# A minibinder for UPF0102 protein CME36_08435

The target is UPF0102 protein CME36_08435 from Hahellaceae.

Target sequence: MAHNAEIGTSYERMAADHLRRSGLQIIEHNFRSRSGEIDLICIDQTTIVFVEVKMRSSDSFGGPAAAVTGAKQAKIKRCASFYLTMKNLHRCNCRFDVVAILDAGENPRIEWIQNAF

Starting binder: SINFEPHFKDQRDQLEALKMLAELEYMLEQGASREEAIAQKDKIVAHMKEHGAEDQVDEFEKEFAKALAKAEAQ

Structure prediction before any mutation:
Amino acid sequence: MAHNAEIGTSYERMAADHLRRSGLQIIEHNFRSRSGEIDLICIDQTTIVFVEVKMRSSDSFGGPAAAVTGAKQAKIKRCASFYLTMKNLHRCNCRFDVVAILDAGENPRIEWIQNAF
Amino acid sequence: SINFEPHFKDQRDQLEALKMLAELEYMLEQGASREEAIAQKDKIVAHMKEHGAEDQVDEFEKEFAKALAKAEAQ
């Protein structure tokens, strides 16, 4: 059916739609740098929001499974710093959110964790 | 999407430009009319002229025209 890249795009699209409905504007998809990558970059009023999208295949939704490892956090933060400098936004407030999605077929469950790390 | 990177000296102006550009891209994805898309593009151009990015207007308008044509072909 769909290969892994298309599946990942579907979950990122679900996360983006959820965030838009919550009032965020999506300004970047899948931003990459030498240091790492960021799934979504958004603006919430005057705050730059860096979003990691996590998919879960189990029903332990909302628990430790939504956590991002310290190593992954460090990569995301380095990539975000590069993005902010490149876009001349380095003095703006920013935050790091996680959107965790449990694939429940017709009713996917989405948890948006603000200031997750 | 519109292949354009705005560059403003003032961070508030940069942030506002990115917000307006994101809205324009979303409008094109959702099938906004040509007139609606041009109106949003003109707001971005006005912002560029007012805030020291006038030298970027020609490039932005070229990239907008490409994106609009692509959206209309679908």

Every structure and binding effect described here is a computational prediction, and none comes from a laboratory measurement.

## The opening loop and first helix

With E to K at position 5 and L to Q at position 18, the binder is predicted to bind far worse than the starting design, our first incumbent. In the incumbent, E5 sits in a loop and forms a salt bridge with the target's K87, while L18, in the first helix, rests against the target's L89. The variant has no reliable placement. Charge reversal and added polarity could each be responsible.

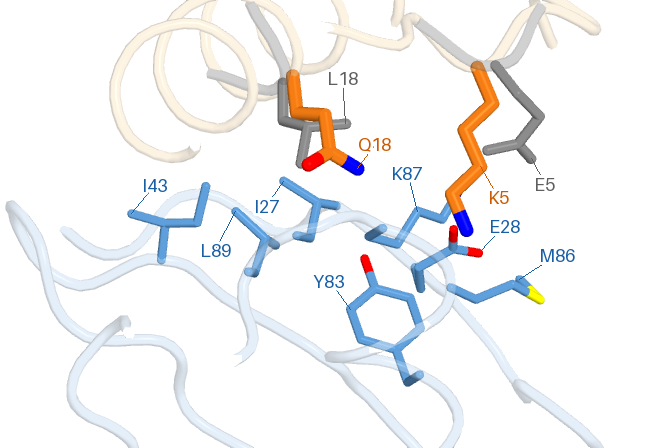
E5K and L18Q laid onto the earlier pose near target E28, K87 and L89, with old side chains in gray, new ones in orange and target residues in blue. Here and below, any dashes link polar atoms that lie close in one sampled model; the description keeps to bonds found in a majority of the models.

The variant with F to S at position 8 and A to V at position 22 is judged far worse in predicted binding. Binder F8 hydrogen-bonds through its backbone to the target's N88, and A22 touches the target's I27. Serine removes an aromatic ring and valine adds bulk, but the modelled complex is too uncertain to show which matters.

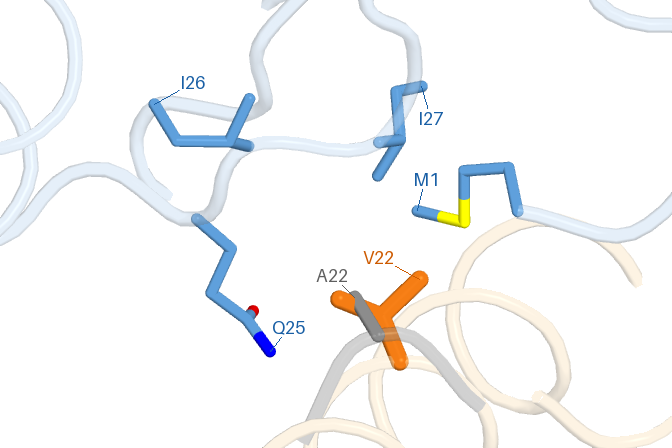
A22V with target M1, Q25, I26 and I27.

Changing E to P at position 5 likely makes a much looser binder, with no dependable pose predicted. The glutamate lies close to the target's like-charged E28, yet removing it brings no benefit. Losing the bridge to K87 may cost more than is gained, and proline also restricts the loop's backbone.

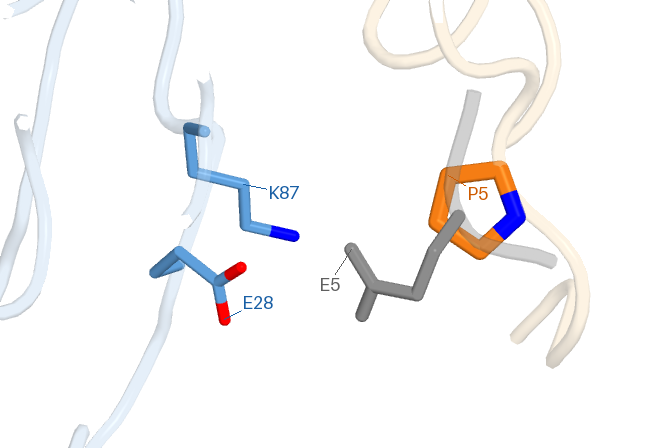
E5P laid onto the earlier pose beside target E28 and K87.

For L to D at position 18, the predicted verdict is strongly destabilizing for binding. No clear pose survives. Aspartate replaces the hydrophobic contact with target L89 with a charge that is costly to shield from water, suggesting that this spot prefers a nonpolar side chain.

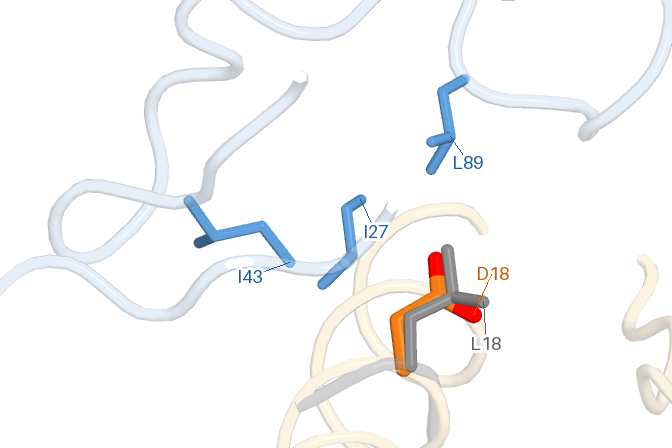
L18D laid onto the earlier pose near target I27, I43 and L89.

With K to D at position 19, the binder is expected to bind far worse, and its placement becomes uncertain. Binder K19, in the first helix, lies along the target's Q25 and I43. It hydrogen-bonds to Q25 through its own backbone and also bonds to the backbone of target Q45. Aspartate probably lacks the reach and the donor group to keep this arrangement.

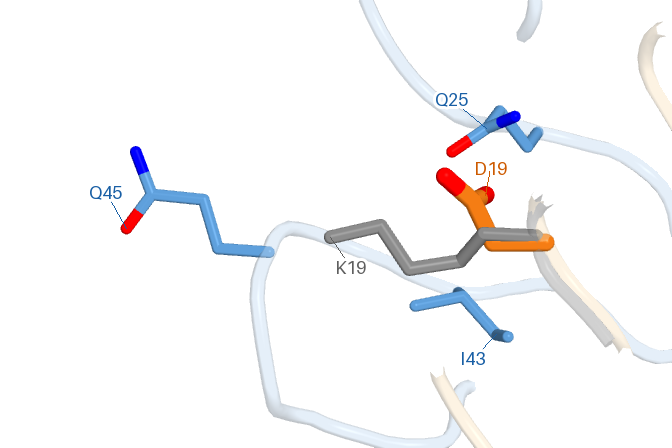
K19D laid onto the earlier pose near target Q25, I43 and Q45.

The variant with E to Y at position 5 and Q to V at position 11 compares very poorly with the incumbent in predicted binding. Binder Q11, early in the first helix, nestles against target N88, L89 and R91 and hydrogen-bonds to the backbone of H90 and R91. Valine's side chain cannot make such bonds, and tyrosine cannot make the salt bridge to K87. Either loss could explain the absence of a trustworthy pose.

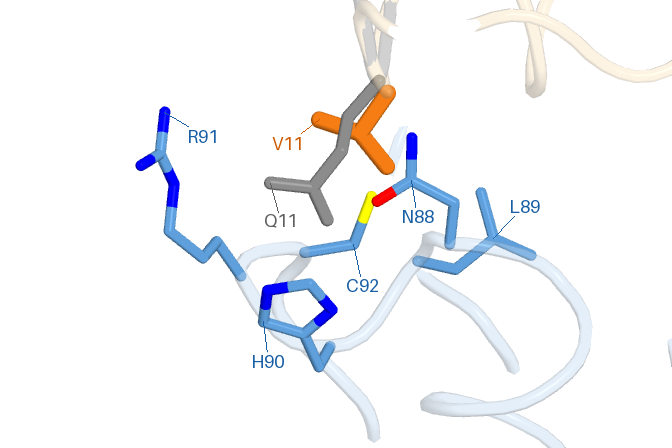
Q11V laid onto the earlier pose beside the target loop from N88 to C92.

## Positions 9, 19 and 22, and the second helix

Changing K to H at position 9 and A to V at position 22 likely loosens binding. The binder's backbone hydrogen bond from loop position 9 to target N88 fades to a glancing contact. V22 reaches target Q25 as well as I27, while binder Q14 gains contact with target N88 and L18 with target I43. Valine can therefore fit in the model, but added contacts do not guarantee improvement.

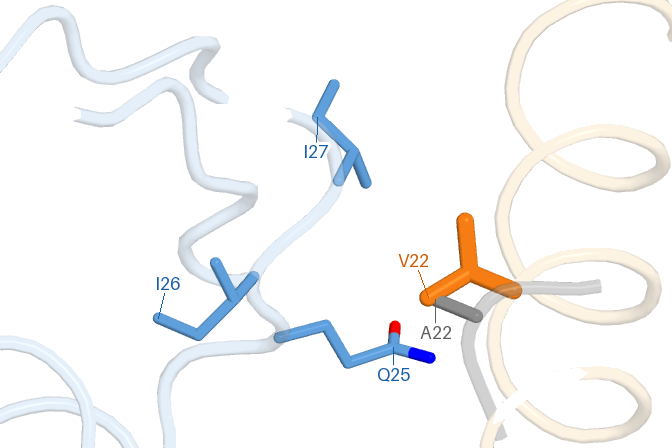
A22V beside target Q25, I26 and I27.

The mutation M to L at position 48 is predicted to destabilize binding severely, leaving no credible pose. Binder M48 belongs to the second helix and has no steady contact with the target, so the contacts do not explain this. An effect on the binder's own packing is possible.

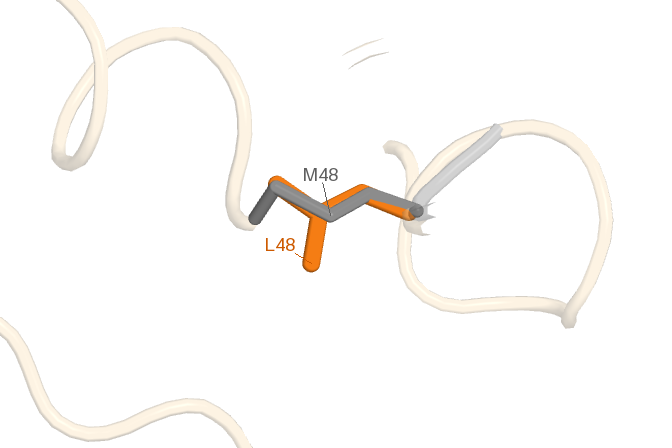
M48L laid onto the earlier pose, with no target residue close enough to draw.

With K to R at position 19, the binder is predicted to bind far worse and cannot be placed with confidence. Arginine keeps the positive charge but ends in a broad, flat group. Taken with the aspartate result, this suggests that the site around target Q25, I43 and Q45 depends on lysine's particular shape and bonding geometry.

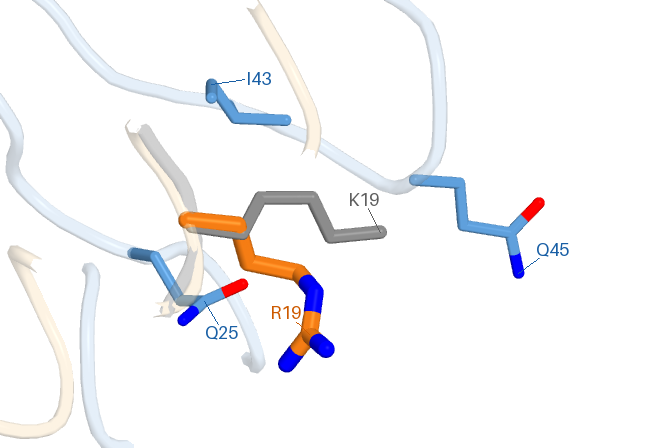
K19R laid onto the earlier pose near target Q25, I43 and Q45.

The variant with K to N at position 9 is judged about equivalent in predicted binding, so the incumbent stays. Binder N9 keeps the hydrogen bond to target N88. That bond uses the binder's backbone, which may be why the side chain can lose length and charge at little cost.

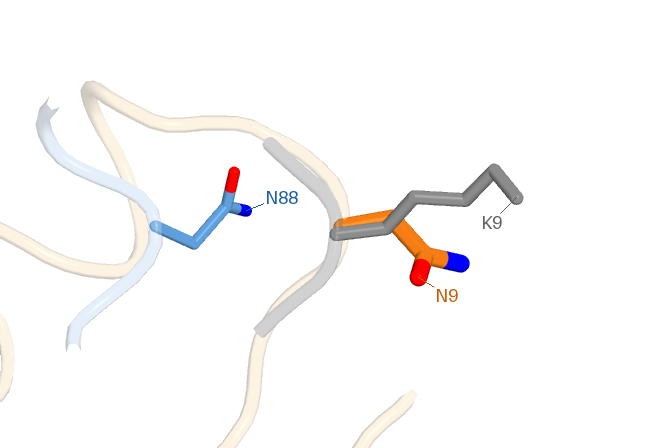
K9N beside target N88.

## Around positions 11 to 15

Changing E to P at position 5 and Q to N at position 11 likely gives a looser binder. The pose shifts: P5 meets target Q45 instead of K87, and N11 leaves the target loop around R91 to hydrogen-bond with Q25 and the backbone of I26 and to touch I27. Binder Q14 loses its hydrogen bond to the backbone of target K87, and A22 leaves I27. The new contacts apparently do not compensate.

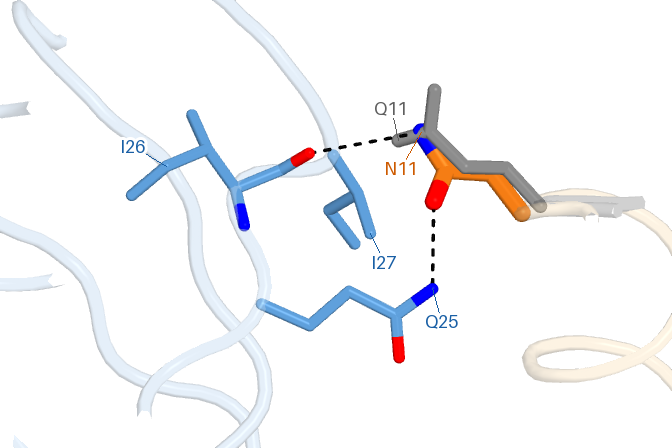
Q11N with target Q25, I26 and I27, the old binder laid onto the new pose.

For Q to L at position 11, the computed verdict is heavily destabilizing for binding, and no reliable pose emerges. Leucine is roughly glutamine's size but has no amide to bond with the target backbone at H90 and R91. Since asparagine has an amide yet ended up elsewhere in the previous variant, both reach and polarity may matter.

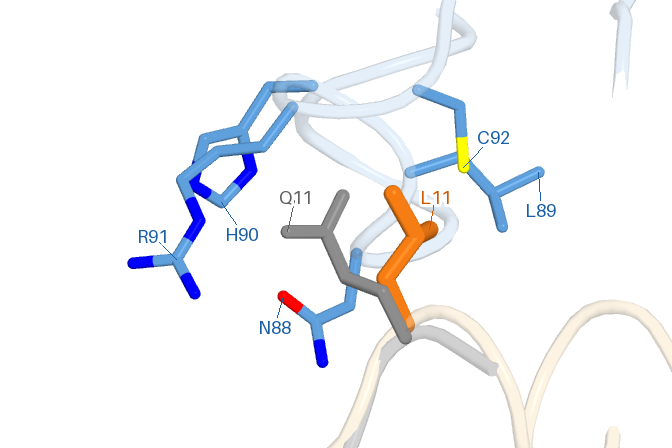
Q11L laid onto the earlier pose beside the target loop from N88 to C92.

With L to I at position 15, the binder is predicted to bind better, and this variant becomes the incumbent. Binder I15 keeps leucine's contacts with target I43 and T46 and adds C92, which binder Q11 now touches too. Isoleucine branches closer to the backbone, a change of shape that seems to suit this largely nonpolar patch.

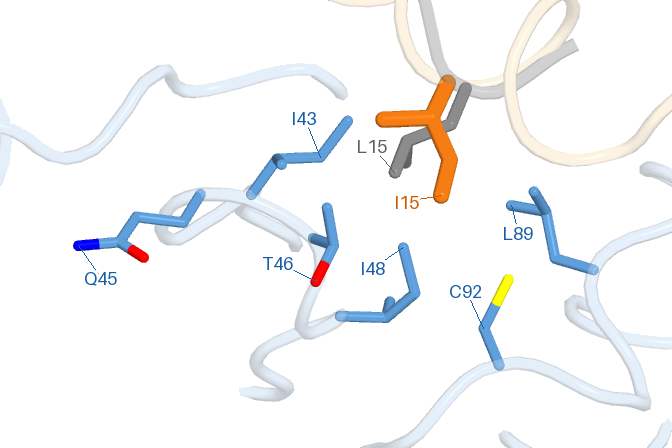
L15I among target I43, Q45, T46, I48, L89 and C92.

The variant adding Q to M at position 14 is judged better in predicted binding and takes over, carrying I15 forward. Binder Q14 hydrogen-bonds to the backbone of target K87 and touches L89. Methionine gives up that bond and lies against both residues. Its flexible, nonpolar chain plausibly suits the leucine and the hydrocarbon stretch of the lysine.

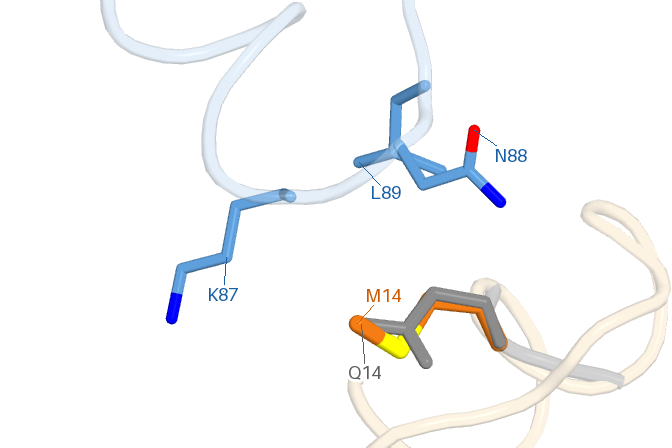
Q14M beside target K87, N88 and L89.

## The helix face and its edges

Changing K to P at position 9 and H to F at position 47 likely makes the binder neither tighter nor looser, and neither mutation is kept. In this incumbent, K9 only grazes target N88, whereas P9 makes a backbone hydrogen bond to it, with no evident net gain. Binder position 47, in the second helix, has no lasting target contact with either side chain.

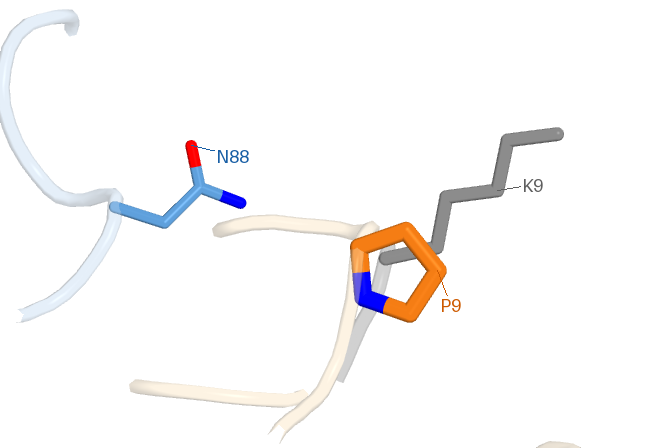
K9P beside target N88.

The pairing of M to L at position 14 with L to I at position 18 is predicted to be strongly destabilizing for binding. The binder adopts a different pose. Position 14 moves from target K87 and L89 to Q25 and I43, and position 18 moves from I27, its partner in this incumbent, to I43 and T46. Both replacements are hydrophobic, so shape probably matters at one or both sites.

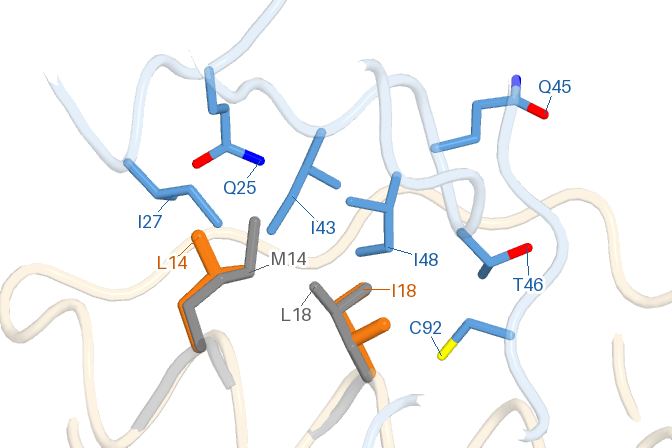
M14L and L18I near target Q25, I27, I43 and T46, the old binder laid onto the new pose.

With Y to E at position 26, the binder is expected to bind worse. Binder Y26, further along the first helix, leans against the target's R20, and glutamate forms a salt bridge with it instead. An aromatic ring offers arginine a broad surface, which may be worth more than a charge pair that competes with water.

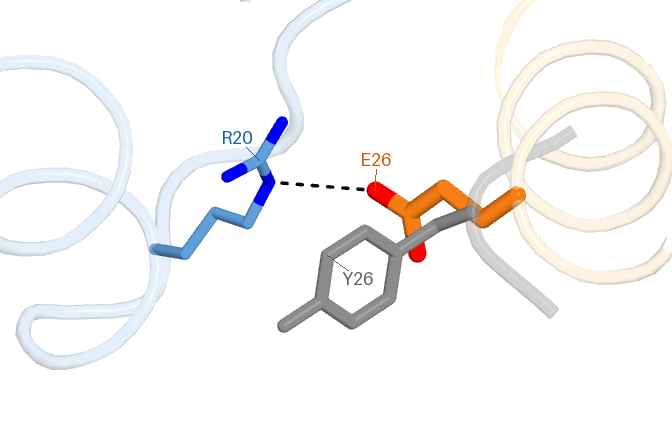
Y26E beside target R20.

The variant with Q to S at position 11 and I to F at position 15 is judged far worse in predicted binding. The binder moves to another surface. Position 11 trades target R91 and C92 for hydrogen bonds to Q73 and K77, while position 15 leaves I43, T46 and C92 for K77, S81, L84, C94 and F96. Serine may be too short for the original site, phenylalanine too large, or both.

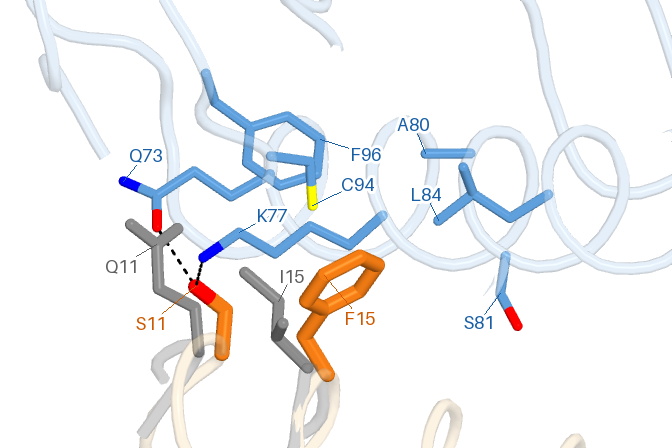
Q11S and I15F near target Q73, K77, S81, L84, C94 and F96, the old binder laid onto the new pose.

Changing E to D at position 5 and H to F at position 47 likely makes a tighter binder, which becomes the incumbent. Binder D5 keeps the salt bridge with target K87 without glutamate's close approach to the like-charged E28. F47 again has no steady target contact. Reduced repulsion is a reasonable explanation, but neither mutation is tested alone, so the credit stays with the pair.

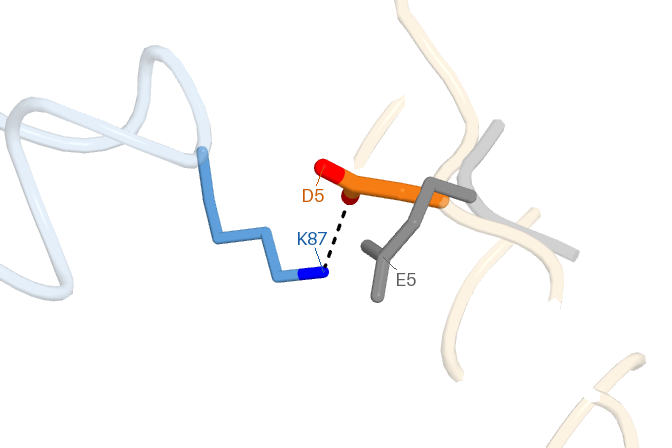
E5D beside target K87.

## The whole interface

The best design carries E5D, Q14M, L15I and H47F. It is predicted to bind far better than the starting design, with a confidently modelled interface.

Final binder: SINFDPHFKDQRDMIEALKMLAELEYMLEQGASREEAIAQKDKIVAFMKEHGAEDQVDEFEKEFAKALAKAEAQ

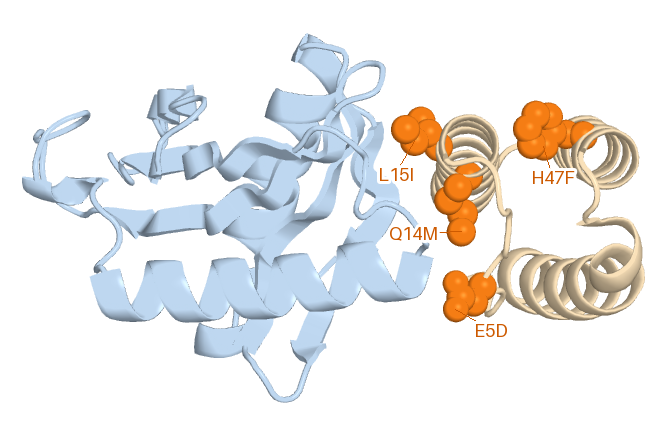
The whole final complex, with the target in pale blue, the binder in pale orange and side chains that differ from the start as orange spheres.

The predictions favor a first helix with a carefully shaped nonpolar face: M14 against target K87 and L89, I15 against I43, T46 and C92, and L18 and A22 against I27. Flanking these, they favor Q11 bonding to the target backbone around C92, K19 reaching toward Q25 and Q45, and aromatic Y26 beside R20. In the binder's loop, an acid at position 5 pairs with target K87, and the best design uses the shorter aspartate. Positions 8 and 9 hold target N88 through their backbones, with some side-chain freedom at 9.

The predictions argue against removing the acid at 5, replacing Q11 or K19, or putting an acid at 18 or 26. Even conservative swaps deserve caution, including M48L away from the interface, as do new contacts that come with a displaced binder.